Side-chain replacements in a minibinder for a PilZ domain-containing protein

The starting design was an 87-residue minibinder that laid its first helix and fourth strand against a PilZ domain-containing protein from Sporosarcina. All structures and binding outcomes described here were computed predictions, not measurements.

Target sequence: MRYNRHDYFRYSFEPYIPATFRIQLNNDKKLLSNEGQCEIADISTGGVKFITNLDLPVRSEILTIQLDFTIFEHPFEILGNIVWKKDAEEGYQYGFEFGEDQHADALIIEELKHHARKVKETE

Starting binder: QTEKEEELLDKLFSVLFDKSLSDEEKIRKFGELIRKFAKEEGIAPFRVKVSDTRASILFDDGFLIVYTKLPEGGVEMFVRMVPKEQQ

This is the structural model for those sequences.
Amino acid sequence: MRYNRHDYFRYSFEPYIPATFRIQLNNDKKLLSNEGQCEIADISTGGVKFITNLDLPVRSEILTIQLDFTIFEHPFEILGNIVWKKDAEEGYQYGFEFGEDQHADALIIEELKHHARKVKETE
Amino acid sequence: QTEKEEELLDKLFSVLFDKSLSDEEKIRKFGELIRKFAKEEGIAPFRVKVSDTRASILFDDGFLIVYTKLPEGGVEMFVRMVPKEQQ
């Protein structure tokens, strides 16, 4: 299953970007679990595909998380839902959809442009 | 030059996130932009590859930009540095 069909683009990272997530407890935005580790494989303005060894219980209920990551220099903290899960060779892949009130389109785009330019500097 | 490469990247990102364009239109516009850039900047034709589902440009320094139409729908963009031995 893919995240939202209206996300008409993806920007893929190589290497993947390290990130952390916390699970929202009891539908309370202020109650979050301890951190889980993951890596972001690709991003759009509306969502992220991430990979982790942690087996999250997506099929039994809607799982809301806060995903924390940096593309270039801005520390994003985005609340949203895991919308699909797929087995991977080294763990699990998850589709994460940003919450409706998590507007960051322009900032994500600018961070991606900087990331693309930075690629020349790392080699 | 670096300034012209940055202008190209800005245009490519503008195509990438333009919600009014179909996947096919995005690949076509990407291909048009990289072909025009290569002609204007004297980049050898073999460094530019364009098909219905993929378009790429490989700069002399090994900087590679790729657009790919995904089988499940959507367009994927990535960049990387390609070692000289693989060019």

In the binder's fourth strand, Val75 and Met77 made backbone hydrogen bonds with target Tyr8, Arg10 and Ser12, while Val79 and Met81 rested on a target helix around Val119. From the binder's first helix, Phe13 and Phe17 reached both the target's strand and its helix, and Glu5 and Asp10 formed salt bridges with basic target residues. This design served as the current lead until a candidate improved on it.

The first candidate, Phe13→Thr, weakened predicted binding. The phenylalanine had touched target Tyr11, Leu112, Lys113 and Ala116, whereas threonine reached only Lys113. It was probably too small to cover this largely nonpolar patch.

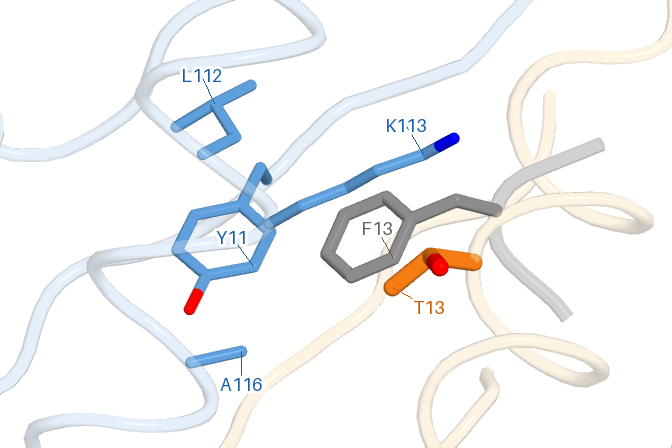
Phe13→Thr beside target Tyr11, Leu112, Lys113 and Ala116, with the old side chain gray, the new one orange and target residues blue. Each close-up shows one of several predicted models, with close polar atoms joined by dashes; the text goes by what most predictions agree on, which may be fewer bonds.

With Glu72→Asp and Val79→Arg together, modelled binding was far worse than that of the current lead. The loop glutamate had paired with target Arg10, and the valine had packed against target Ala116 and Val119. No reliable pose emerged. Forcing a long, charged arginine into a nonpolar contact was a plausible cause, though neither replacement was tested alone.

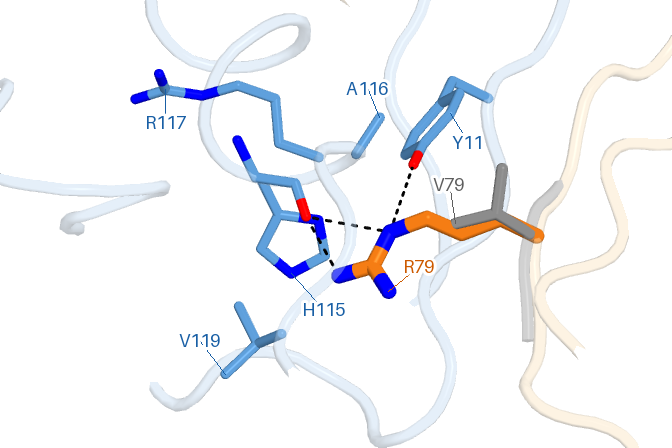
Val79→Arg near target Tyr11, His115, Ala116, Arg117 and Val119.

Leu9→Tyr with Glu72→Gln moved predicted binding downward. In the first helix, tyrosine leaned on target Arg117, which leucine had only grazed, while the neutral glutamine gave up the salt bridge to target Arg10. Either the added bulk or the lost charge could have been responsible.

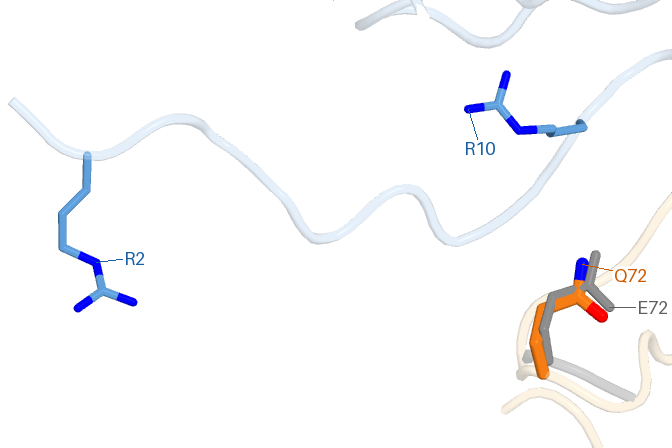
Glu72→Gln with target Arg2 and Arg10.

Val75→Tyr and Met77→Leu together preserved computed binding. Both positions kept their backbone hydrogen bonds, which need no particular side chain, and leucine touched target Phe9 as well as Tyr11. Like every candidate that merely tied, this one was not carried forward.

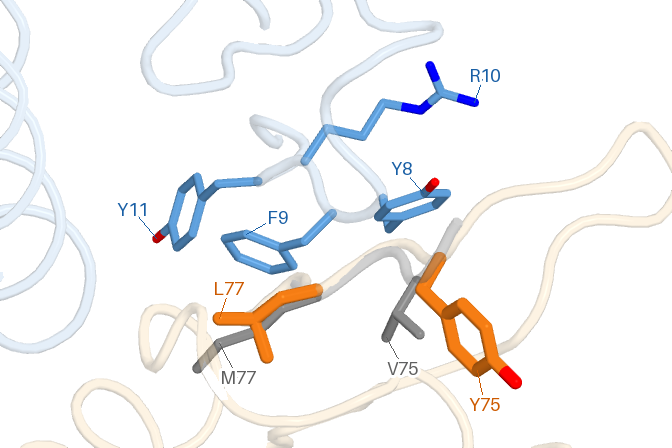
Val75→Tyr and Met77→Leu along target Tyr8, Phe9, Arg10 and Tyr11.

After Arg80→Leu, expected binding fell below that of the current lead. This fourth-strand arginine had only brushed target Glu14 and Val119, and leucine brushed Val119 alone. Such faint contacts explained little, although a longer-range attraction to Glu14 may have been lost.

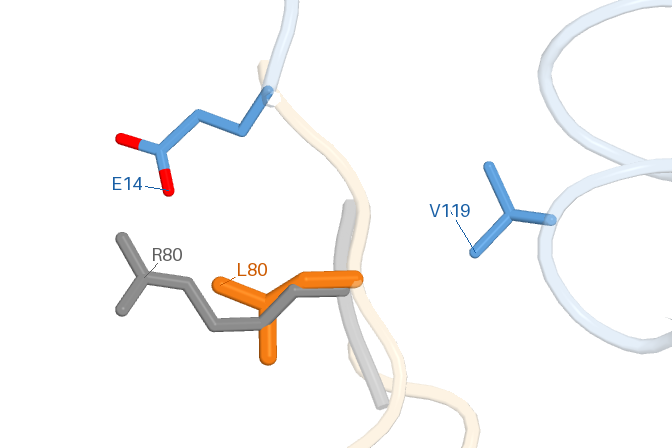
Arg80→Leu near target Glu14 and Val119.

Glu5→Trp with Asp61→Trp moved modelled binding neither up nor down. Both acids had formed salt bridges with target Lys120. In their place, Trp5 lay against target Arg117 and the loop residue Trp61 against Lys120. Packing rings on these long side chains may have compensated for the lost charge pairs.

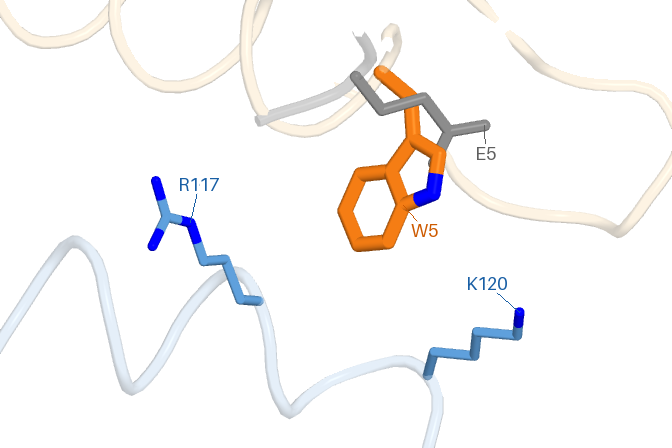
Glu5→Trp beside target Arg117 and Lys120.

Phe78→Gln strengthened predicted binding, and this candidate became the current lead. On the fourth strand, glutamine settled against target Ser12, which phenylalanine had scarcely reached, and binder Arg80 gained contact with target Glu14. A flexible polar side chain probably suited this polar stretch better than a ring did.

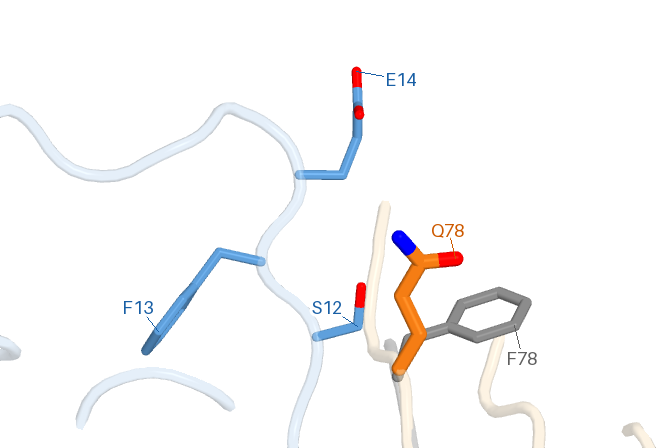
Phe78→Gln beside target Ser12, Phe13 and Glu14.

Computed binding after Met81→Asp was far worse than that of the current lead. Methionine had packed against target Val119 and Lys120, but aspartate kept only a glancing contact with Val119. Even with a lysine nearby, the site appeared to need nonpolar reach more than negative charge.

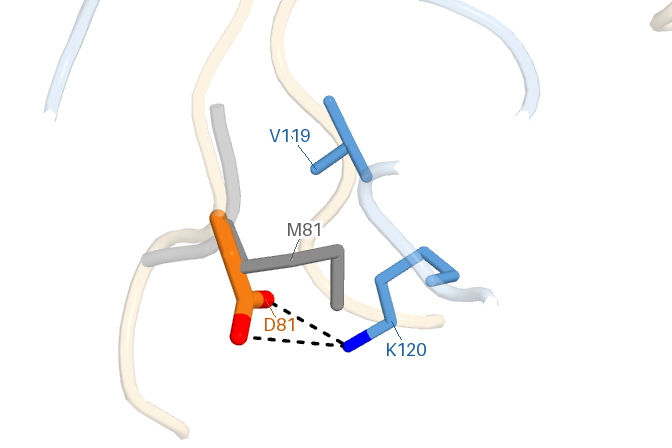
Met81→Asp with target Val119 and Lys120.

Gln1→Met moved predicted binding upward and joined Gln78 in the current lead. The N-terminal glutamine had made no lasting contact, whereas methionine lay against target Arg117. The added packing presumably outweighed the contacts lost between binder Glu6 and target Arg117 and between binder Phe13 and target Leu112.

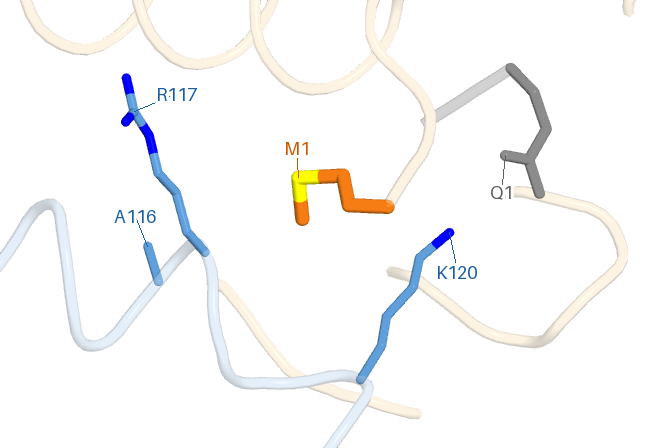
Gln1→Met near target Ala116, Arg117 and Lys120, with the old binder laid onto the new pose.

Leu16→Gly and Phe63→Met together strengthened modelled binding, and both were carried into the current lead. Glycine gave up most of leucine's contact with target Phe9, while methionine, in the third strand, kept the contacts with target Val119 and Lys120. Binder Glu6 and Phe13 regained their lost contacts, and binder Phe17 reached target Thr45, although contacts with target Tyr8 were lost. The interface may have settled more favorably overall, but neither replacement could be credited alone.

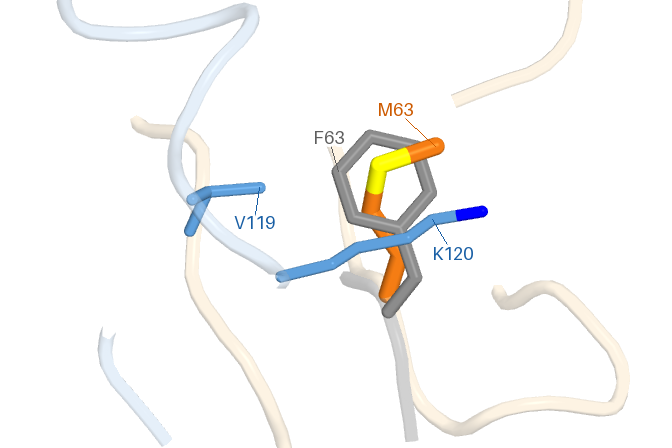
Phe63→Met beside target Val119 and Lys120.

With Asp10→Glu and Glu76→Lys, expected binding was on par with that of the current lead. The longer acid at position 10 paired with target Lys113 as well as Arg117. Lysine at position 76 removed a like-charge approach to target Asp42 and still touched target Ser12, but lost contact with target Arg10. These gains and losses may have cancelled.

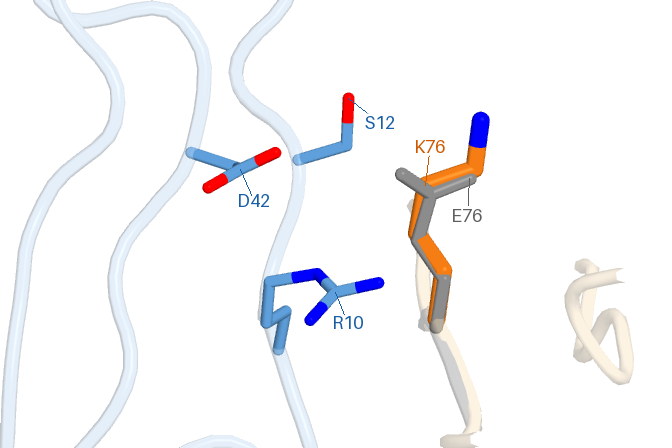
Glu76→Lys with target Arg10, Ser12 and Asp42.

Leu70→Arg with Glu72→Arg left predicted binding about level. Leu70 had packed against target Arg10, and its replacement brought a like charge close to that residue. Glu72 hardly touched Arg10 in the current lead, and Arg72 found no stable partner. The tolerance suggested that these side chains contributed little in this design.

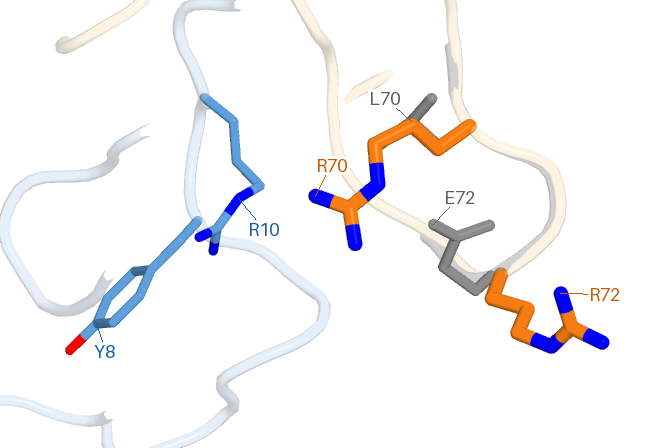
Leu70→Arg and Glu72→Arg with target Tyr8 and Arg10.

Leu9→Tyr, this time alone, weakened computed binding. Tyrosine touched target Ala116 as leucine had, but binder Glu6, Met63 and Gln78 lost contact with target Arg117, Val119 and Ser12, respectively. The bulky ring may have disturbed the wider fit, which would also agree with the earlier candidate that contained it.

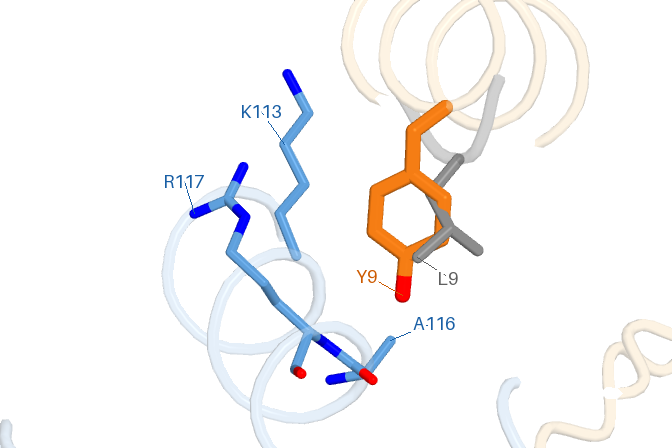
Leu9→Tyr near target Lys113, Ala116 and Arg117.

Modelled binding after Asp23→Trp roughly matched that of the current lead. Neither side chain at this second-helix position held a contact with the target, so the added nonpolar surface probably had nothing to pack against.

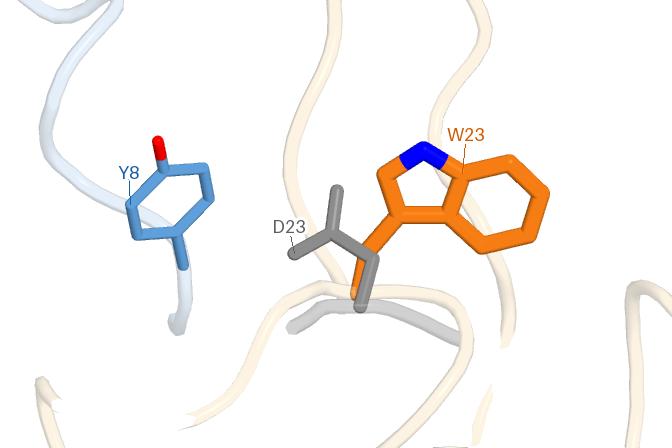
Asp23→Trp with target Tyr8.

Met1→Tyr moved predicted binding downward. Tyrosine kept the contact with target Arg117, added one with target Lys120 and hydrogen-bonded to the backbone of target Ala116. Meanwhile binder Glu6 and Met63 lost their packing against target Arg117 and Val119, respectively. The local gains may have cost more elsewhere than they returned.

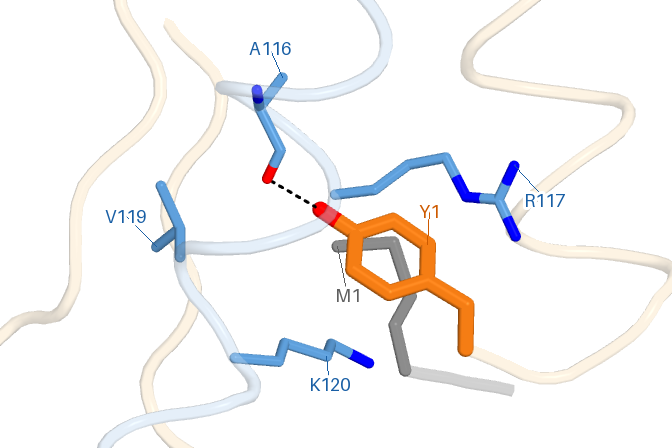
Met1→Tyr beside target Ala116, Arg117, Val119 and Lys120.

Glu6→Leu preserved expected binding. Both side chains rested against target Arg117 from the first helix. The glutamate had formed no salt bridge there, so its charge was probably dispensable.

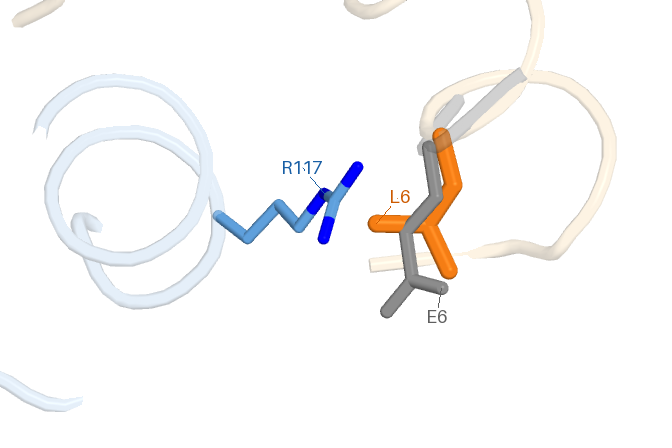
Glu6→Leu beside target Arg117.

After Lys26→Asp, computed binding was far worse than that of the current lead. The second-helix lysine had only skimmed target Phe9. Aspartate packed against target Tyr8 and hydrogen-bonded to it, but the whole pose shifted. Although new salt bridges formed, binder Met1, Glu5 and Leu9 lost their respective contacts with target Arg117, Lys120 and Ala116. That rearrangement seemed a likelier cause than the local contact itself.

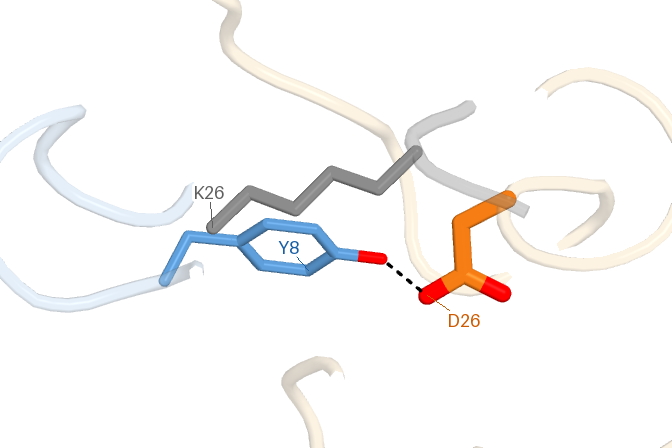
Lys26→Asp near target Tyr8, with the old binder laid onto the new pose.

Phe13→Asp moved modelled binding sharply downward. Like threonine, aspartate kept only target Lys113 and lost target Tyr11, Leu112 and Ala116. Both results pointed to a need for nonpolar bulk, and placing a charge in that patch probably added to the penalty.

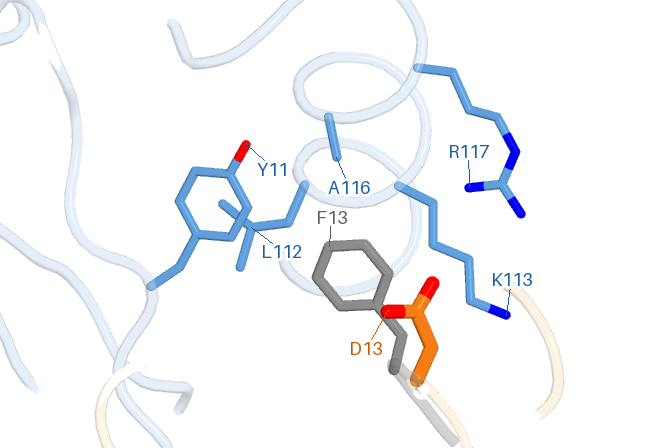
Phe13→Asp with target Tyr11, Leu112, Lys113, Ala116 and Arg117.

Asp10→Gln preserved predicted binding. A salt bridge with target Arg117 gave way to a hydrogen bond and packing with target Lys113. Together with the earlier glutamate variant, this suggested that several polar side chains could serve here.

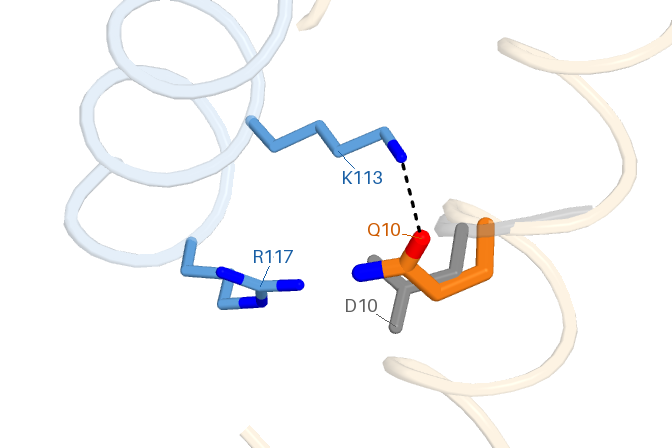
Asp10→Gln beside target Lys113 and Arg117.

The best design overall carried Gln1→Met, Leu16→Gly, Phe63→Met and Phe78→Gln. Its predicted binding was far better than that of the starting design, and its interface was modelled with confidence.

Final binder: MTEKEEELLDKLFSVGFDKSLSDEEKIRKFGELIRKFAKEEGIAPFRVKVSDTRASILFDDGMLIVYTKLPEGGVEMQVRMVPKEQQ

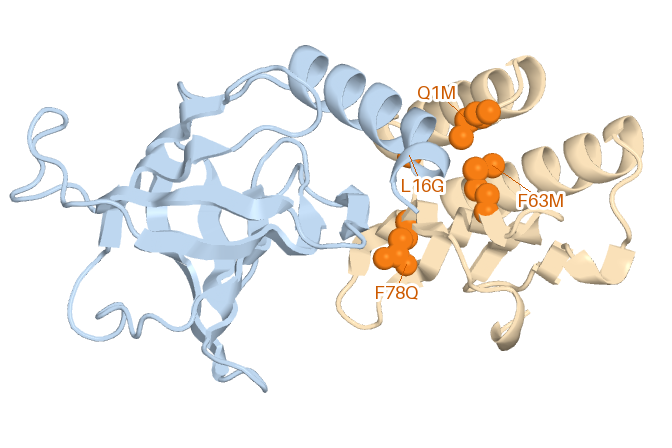
The whole final complex, with the target pale blue, the binder pale orange and the side chains that differ from the start as orange spheres.

The predictions favored a binder that paired its backbone at positions 75 and 77 with the target strand at Arg10 and Ser12, and covered the target helix with nonpolar side chains. The clearest needs were a large hydrophobic residue at binder position 13 and nonpolar reach at 81, with less direct evidence for a small nonpolar residue at 79. Around this core, they favored methionine at binder position 1, leucine at 9, glutamine at 78, the original Lys26 and Arg80, and Gly16 with Met63 as a pair. Binder positions 5, 6, 10 and 61, facing the target's basic residues, tolerated neutral side chains that kept some contact.

The predictions argued against small polar or acidic residues at binder position 13, aspartate at 26 or 81, tyrosine at 1 or 9, leucine at 80 and probably arginine at 79. On the whole, they rewarded a close fit across the target's strand and helix more than any extra salt bridge or hydrogen bond.